# Fitting a nanobody loop to KaiB

An arginine, with a long stem for packing and a charged tip for hydrogen bonding, stands on a helix beside a β-strand of KaiB. This circadian clock protein from a Chitinophagaceae bacterium is the target, and the binder is a 126-residue nanobody. Nothing is measured in a lab: every structure and outcome here is computed.

Target sequence: MKKKDSDSSSSPVPPPGSARLVLKLYITGSSLNSMRSISNLREICEEHFPGRYSLQVIDVYQQPEVASKEQIVALPLLIKKSPGAERRLIGDMSDRAKVLHVLST

Starting nanobody: QVQLQESGGGLVQAGGSLTLSCAVSGLVFSVRIVGWFRQAPGKEREFVAAIRWRSGSTYYTDSVKGRFTISRDNAKNTVFLQMNSLKPEDTAVYYCAASTWRIIGVPDLEVLYEYWGQGTQVTVSS

A model of the two together, with the target as the first chain:
Amino acid sequence: MKKKDSDSSSSPVPPPGSARLVLKLYITGSSLNSMRSISNLREICEEHFPGRYSLQVIDVYQQPEVASKEQIVALPLLIKKSPGAERRLIGDMSDRAKVLHVLST
Amino acid sequence: QVQLQESGGGLVQAGGSLTLSCAVSGLVFSVRIVGWFRQAPGKEREFVAAIRWRSGSTYYTDSVKGRFTISRDNAKNTVFLQMNSLKPEDTAVYYCAASTWRIIGVPDLEVLYEYWGQGTQVTVSS
């Protein structure tokens, strides 16, 4: 969730090429694909970006208004908000090469 | 990394009270949520309660609402689970767990928690 004000600006803006990943993962409760997406994403981020990512997990069943705000058409959904252009990937994050491509571009 | 150590488990009669403690150490500043889970013999581990580190917001599974209270002592980096009006069905191994992620919604899923304690046995006799 992105606030309108800048009260979350305690972290410095990271330089290009070493920028901290800002990630959101949208899930549907305890569904199998949701559980898999959480586990798979955690493994990838800890292996390739230890200490260099922040992850927000949003359960759409508990906050359904976010689906329309983010124009979510399928779940689970990974959104890389930064650095660079916003990238999206639908599914359980099991294709490690595809996930890494999204996180690295 | 974060280390968690539970204490305070034991044997208590039905209707009694017990307080569990979870000492949090290591990279404590990264912890956003601490929760309690429990596992009875032959059952899956289930969510009991959680507290958000900064805001102090609390969450409880329905079967413990009104009987259990989760709290935090900021000075000691310790989370407590006060268990009152204990029932035989509360018998389980209780696990403390922590997450460094920002979780929007009720933080009641095991996979949301990165760090786990060893567990402490609570036995409620009839």
């Amino acid at each position: 969730m992105k606030k309108k004000d800048s009260d979350s600006s305690s972290s410095p803006v990271p330089p290009p090429g070493s920028a901290r990943l800002v990630l959101k993962l949208y899930i549907t409760g305890s569904s199998l694909n949701s559980m898999r997406s959480i586990s798979n994403l955690r493994e990838i981020c800890e292996e390739h970006f230890p200490g260099r990512y922040s992850l927000q997990v949003i359960d759409v069943y508990q906050q359904p208004e976010v689906a329309s705000k983010e124009q979510i058409v399928a779940l689970p959904l990974l959104i890389k908000k930064s650095p660079g252009a916003e990238r999206r990937l639908i599914g359980d994050m099991s294709d490690r090469a595809k996930v890494l491509h999204v996180l690295s571009t | 990394q974060v280390q968690l150590q539970e204490s305070g488990g034991g044997l208590v009669q039905a209707g009694g009270s017990l307080t569990l403690s979870c000492a949090v150490s290591g990279l404590v500043f990264s912890v956003r949520i601490v929760g309690w889970f429990r596992q009875a013999p032959g059952k899956e581990r289930e969510f009991v309660a959680a507290i958000r580190w900064r805001s102090g917001s609390t969450y409880y599974t329905d079967s413990v609402k009104g009987r259990f209270t989760i709290s935090r002592d900021n000075a000691k980096n310790t989370v407590f689970l006060q268990m009152n009006s204990l029932k035989p069905e509360d018998t389980a191994v209780y696990y403390c767990a922590a997450s460094t992620w920002r979780i929007i919604g009720v933080p009641d899923l095991e996979v949301l928690y990165e760090y786990w304690g060893q567990g402490t046995q609570v036995t409620v006799s009839s």

Numbering runs sequentially along each chain, not by an antibody scheme. The nanobody's CDR3 loop initially lies along the target's Leu55–Val57 strand and reaches Ile38 and that arginine, Arg42. Changes are always to the binder, and all are in CDR3 unless noted.

## Round 1

Problem: The binder's Tyr113 only grazes the target's Arg42. What happens when Y113F removes its hydroxyl?

Solution: The design ranks better, and the change is carried forward. Phe113 touches Arg42 just as lightly, so the contacts do not explain the gain.

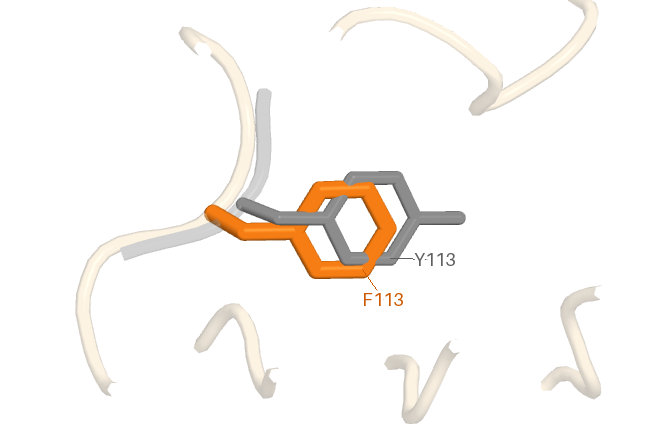
Y113F has no target residue near enough to draw; close-ups show old side chains in gray, new ones in orange and target residues in blue. The close-ups each come from a single predicted structure, whose polar contacts are dashed; the description keeps to bonds found in a majority of the models.

## Round 2

Problem: The binder's Gly105 brushes the target's Gln62, and Phe113 brushes Arg42. How do G105D and F113L fare together?

Solution: Predicted binding is greatly reduced, and the binder cannot be placed reliably. The loop may need glycine's flexibility or the aromatic ring, but the pair does not tell which.

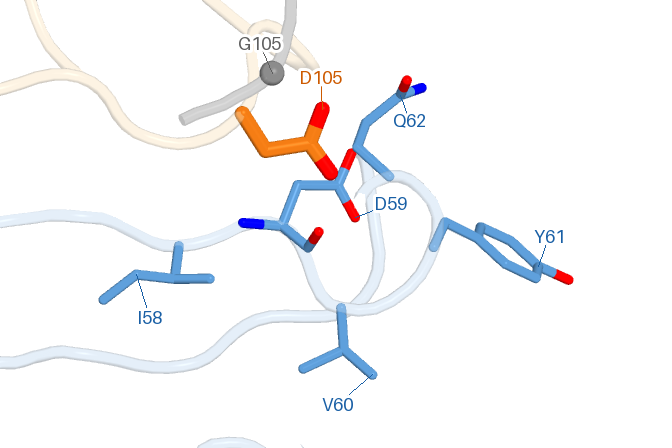
G105D, overlaid on the earlier pose, with target residues Ile58 to Gln62.

## Round 3

Problem: The binder's Leu112 rests on the target's Val57, while Glu114 sits near the like-charged Glu46. What comes of L112E with E114I?

Solution: The pair ranks far lower, with no dependable binding position. Putting a charge against nonpolar Val57 could outweigh any relief near Glu46, although neither change is tested alone.

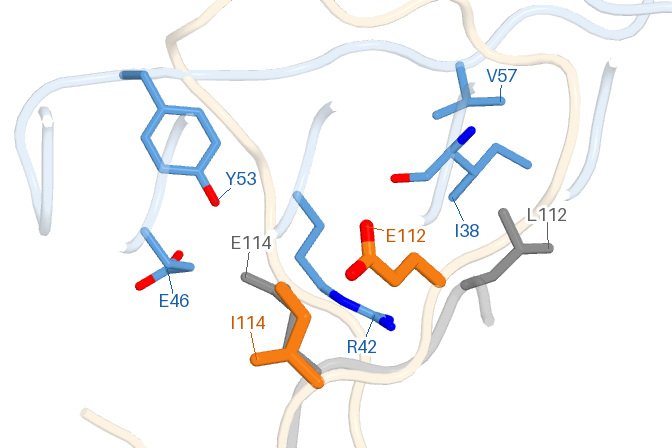
L112E and E114I, overlaid on the earlier pose, with the target's Arg42, Glu46 and Val57.

## Round 4

Problem: The binder's Arg102 forms backbone hydrogen bonds with the target's Leu55 and Val57 and leans on Gln56. Gly105 lies at the edge of Gln62. What do R102Y and G105R do?

Solution: They are predicted to be very damaging, leaving the complex uncertain. Tyrosine can in principle make the same backbone bonds, so the trouble may be its rigid ring, or arginine's bulk in place of glycine.

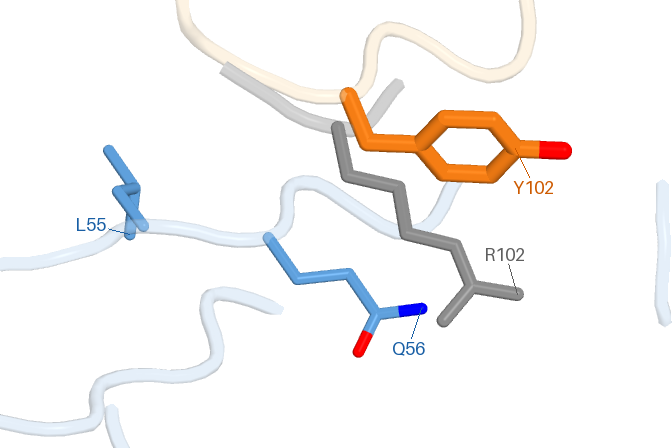
R102Y, overlaid on the earlier pose, with the target's Leu55 and Gln56.

## Round 5

Problem: The binder's Trp101 lies against the target's Ile38, Arg42 and Leu55. How does the smaller side chain of W101L compare?

Solution: It ranks worse, and no clear docking emerges. Leucine is also hydrophobic, but it probably cannot span helix and strand as the broad indole ring does.

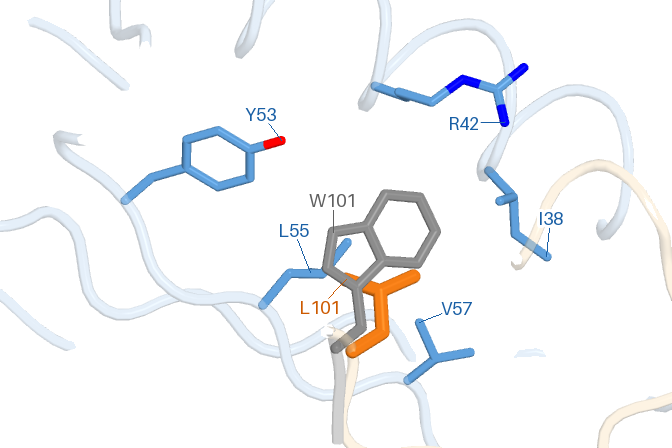
W101L, overlaid on the earlier pose, with the target's Ile38, Arg42, Tyr53, Leu55 and Val57.

## Round 6

Problem: The binder's Ile104 contacts the target's Gln56, Ile58 and Gln63, and its backbone bonds to Val57 and Asp59, continuing the pairing that Arg102 begins. What follows from R102Y with I104V?

Solution: Predicted binding is reduced, and the binder docks differently. Tyr102 now meets the target's Thr28 and Leu75 and pairs with the Leu75 backbone, while Val104 touches and pairs with Val73. Since backbone bonds can form with other partners, the original side chains likely help select the strand.

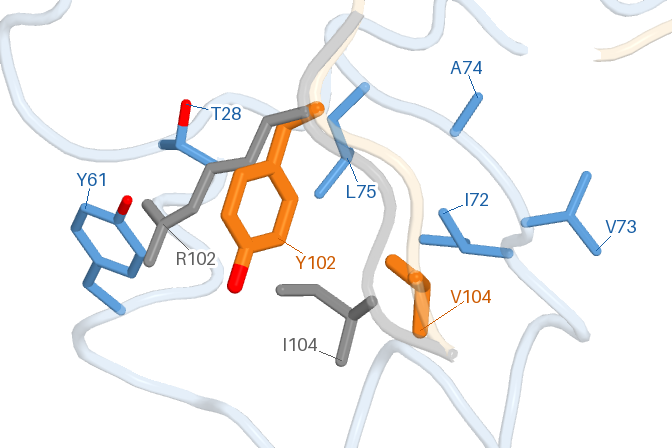
I104V and R102Y, with the old binder overlaid on the new pose, near the target's Thr28, Val73 and Leu75.

## Round 7

Problem: The binder's Ile103 makes only glancing contact with the target's Val57. What is the effect of I103M?

Solution: The design ranks much worse and has no trustworthy placement. So faint a contact hardly explains this; perhaps a branched side chain supports the loop better than flexible methionine.

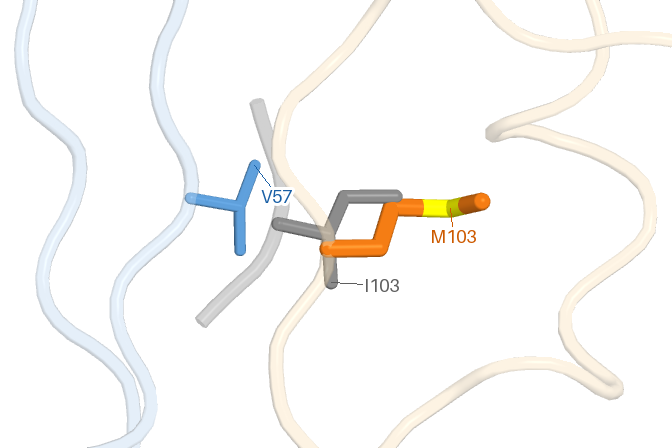
I103M beside the target's Val57.

## Round 8

Problem: The binder's Leu109 sits on the target's Ser30. Val111 nestles against Ile38, and its backbone bonds to Arg42. What if L109F and V111I enlarge both?

Solution: Predicted binding falls steeply, and the model settles on no firm arrangement. Crowding is plausible at either position.

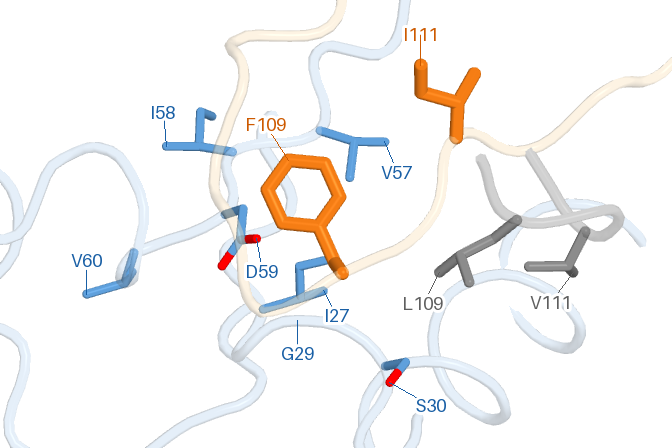
V111I and L109F, overlaid on the earlier pose, with target residues including Gly29, Ser30 and Val57.

## Round 9

Problem: V111A trims the binder's valine that meets the target's Ile38 and Arg42. How does it rank?

Solution: It ranks lower, and its placement is unreliable. Alanine keeps the backbone oxygen that can bond to Arg42, so lost nonpolar packing against Ile38 is the likelier cause.

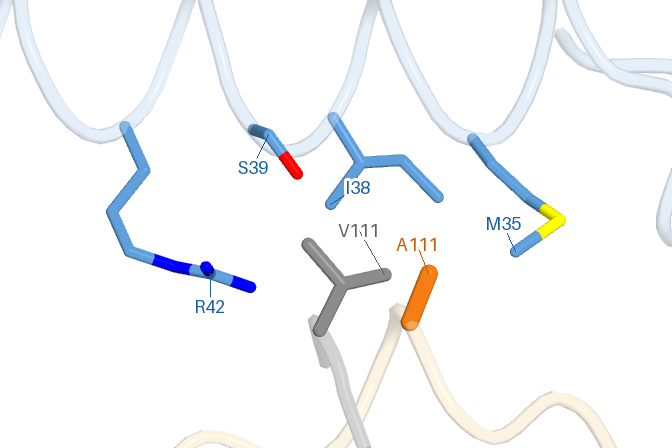
V111A with the target's Met35, Ile38, Ser39 and Arg42.

## Round 10

Problem: The binder's Val106 has no consistent target contact in the best design so far, and Glu114 lies near the target's Glu46. What do V106I and E114Q bring?

Solution: Predicted binding is improved, and both changes are kept. Ile106 just reaches the target's Gln62, and Gln114 lies against Arg42. As the pose shifts, the binder's Trp101 gains a hydrogen bond to Tyr53 and the Phe113 backbone gains one to Arg42, while Ile104 leaves Gln56. Swapping an acid for a neutral amide plausibly eases repulsion from Glu46, but the credit belongs to the pair.

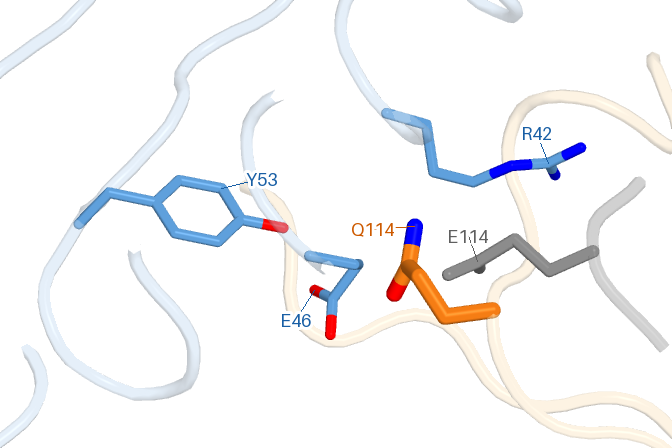
E114Q with the target's Arg42, Glu46 and Tyr53.

## Round 11

Problem: The binder's Tyr59, in CDR2, skims the target's Asp5, and Gly105 skims Lys4, Asp59 and Gln62. What is the result of Y59L with G105L?

Solution: The variant ranks far worse, with no convincing complex. Glycine may permit a bend that leucine resists, though losing the tyrosine could also matter.

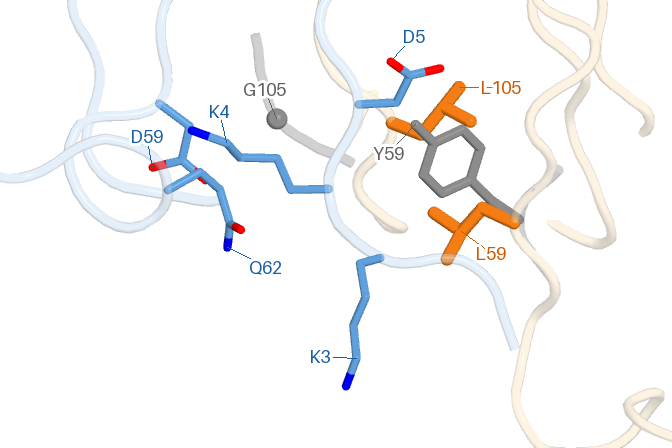
G105L and Y59L, overlaid on the earlier pose, with the target's Lys4, Asp5, Asp59 and Gln62.

## Round 12

Problem: The binder's Val111 touches the target's Ile38 and accepts a backbone hydrogen bond from positively charged Arg42. How does the acid introduced by V111E fare here?

Solution: It is predicted to be severely damaging, and the docking becomes uncertain. Despite the nearby arginine, this side chain seems to need a nonpolar fit against Ile38, consistent with the alanine result.

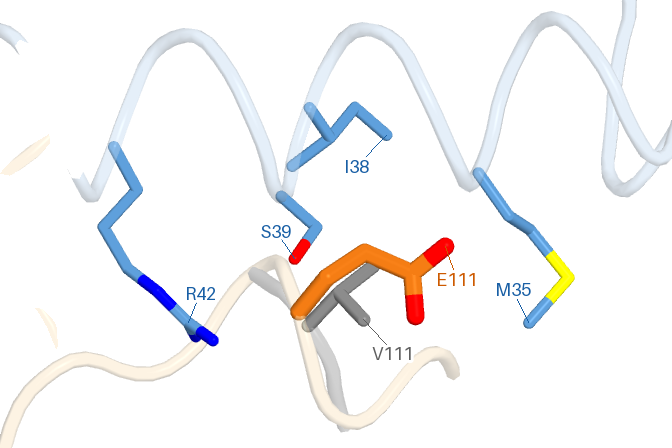
V111E, overlaid on the earlier pose, with the target's Met35, Ile38, Ser39 and Arg42.

## Round 13

Problem: The binder's Gly105 lightly touches the target's Lys4, Asp59 and Gln62, and the Phe113 backbone bonds to Arg42. What happens with G105D and F113Y?

Solution: The design ranks lower, in a shifted pose. Asp105 contacts Asp59 and Gln62 and hydrogen-bonds to Gln63 and the Asp59 backbone, but Tyr113 only grazes Arg42. The binder's Ile104 regains Gln56 while losing Ile58 and its backbone bond to Asp59. The new bonds apparently fail to make up for the disturbed strand pairing.

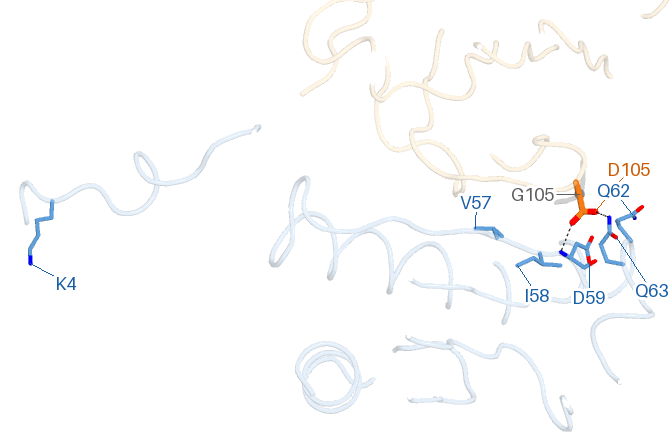
G105D with target residues including Ile58, Asp59, Gln62 and Gln63.

## Round 14

Problem: The binder's Ile103 brushes the target's Ser6, Asp7 and Val57, and Phe113 has its backbone bond to Arg42. What about I103L with F113Y?

Solution: The pair ranks higher and becomes the best design so far. With a shift in pose, Leu103 settles against Val57, and Tyr113 keeps the bond to Arg42. Leucine is branched, unlike methionine, and may simply reach Val57 better than isoleucine, but its contribution is not isolated.

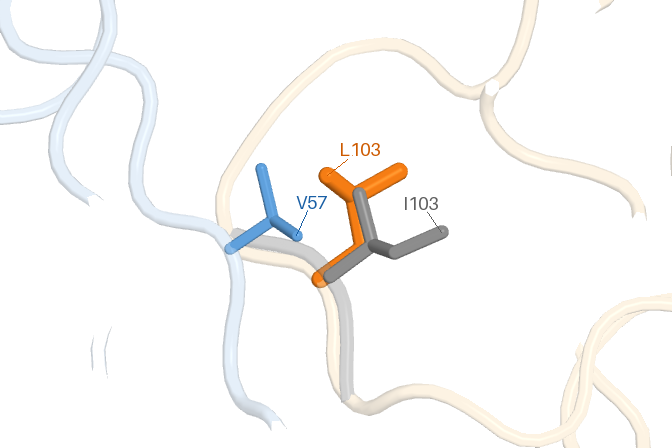
I103L beside the target's Val57.

## Round 15

Problem: The binder's Val111 fits against the target's Met35 and Ile38, and both it and Tyr113 bond to Arg42 through their backbones. How do V111I and Y113R perform?

Solution: Predicted binding is sharply reduced, and no reliable fit is found. Isoleucine may crowd the helix, or the new arginine may repel Arg42.

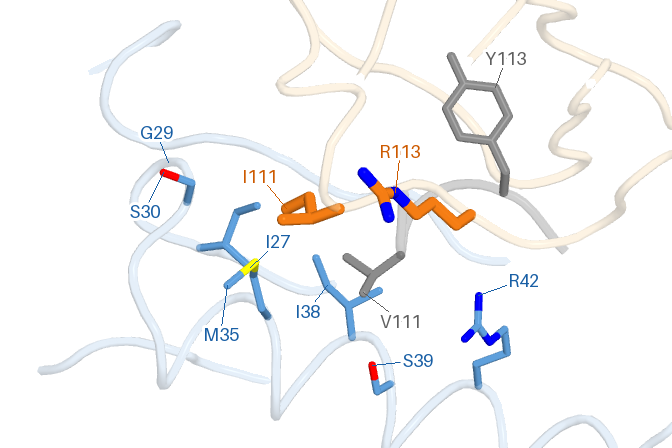
V111I and Y113R, overlaid on the earlier pose, with the target's Met35, Ile38 and Arg42.

## Round 16

Problem: The binder's Arg102 pairs with the target's Leu55 and Val57 and lies along Gln56, while Ile106 rests on Gln62. Where do R102Y and I106V leave the design?

Solution: It ranks far lower, with its position on the target in doubt. Every variant carrying Tyr102 loses ground, which casts suspicion on the ring, though each also carries another change.

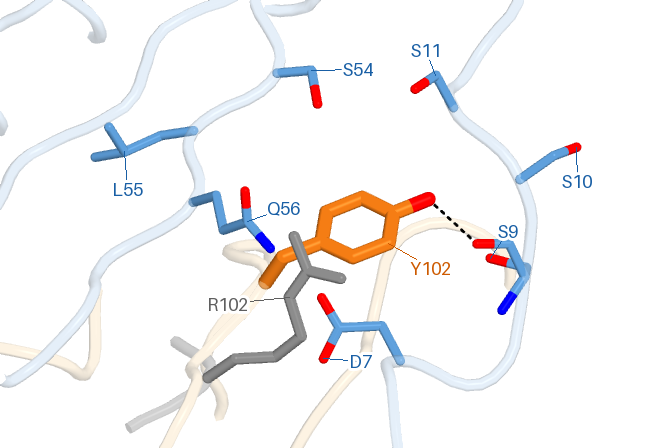
R102Y with target residues including Ser54, Leu55 and Gln56.

## What KaiB wants from a binder

The best design overall comes from round 14. It carries I103L, V106I and E114Q, with position 113 back at tyrosine. It ranks far better than the start, and its interface is predicted with confidence.

Final nanobody: QVQLQESGGGLVQAGGSLTLSCAVSGLVFSVRIVGWFRQAPGKEREFVAAIRWRSGSTYYTDSVKGRFTISRDNAKNTVFLQMNSLKPEDTAVYYCAASTWRLIGIPDLEVLYQYWGQGTQVTVSS

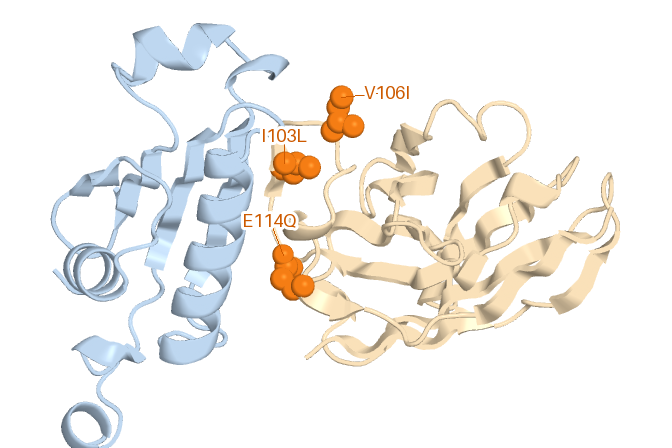
The final complex, with the target in pale blue, the binder in pale orange and side chains that differ from the start as orange spheres.

The predictions favor a CDR3 whose backbone pairs with the target's Leu55, Val57 and Asp59 through binder residues Arg102 and Ile104. Branched nonpolar side chains line this stretch: Leu103 on Val57, Ile104 on Ile58 and Gln63, and Ile106 on Gln62. Glycine remains preferred at 105, although its replacements all come with other changes.

On the helix side, they favor a broad tryptophan at binder position 101, bridging the target's Ile38 and Arg42 to the strand, and a compact valine at 111 against Met35 and Ile38. Leu109 covers the target's Ser30. Arg42 bonds to the binder's backbone at 111 and 113, with an aromatic residue at 113 and neutral glutamine at 114, away from the like-charge pairing that glutamate makes with Glu46.

The clearest things to avoid, each predicted to be damaging alone, are leucine at 101, methionine at 103, and alanine or glutamate at 111. Evidence from paired changes also cautions against tyrosine at 102, a side chain at 105, extra bulk at 109 or 111, a charge at 112 and loss of the ring at 113.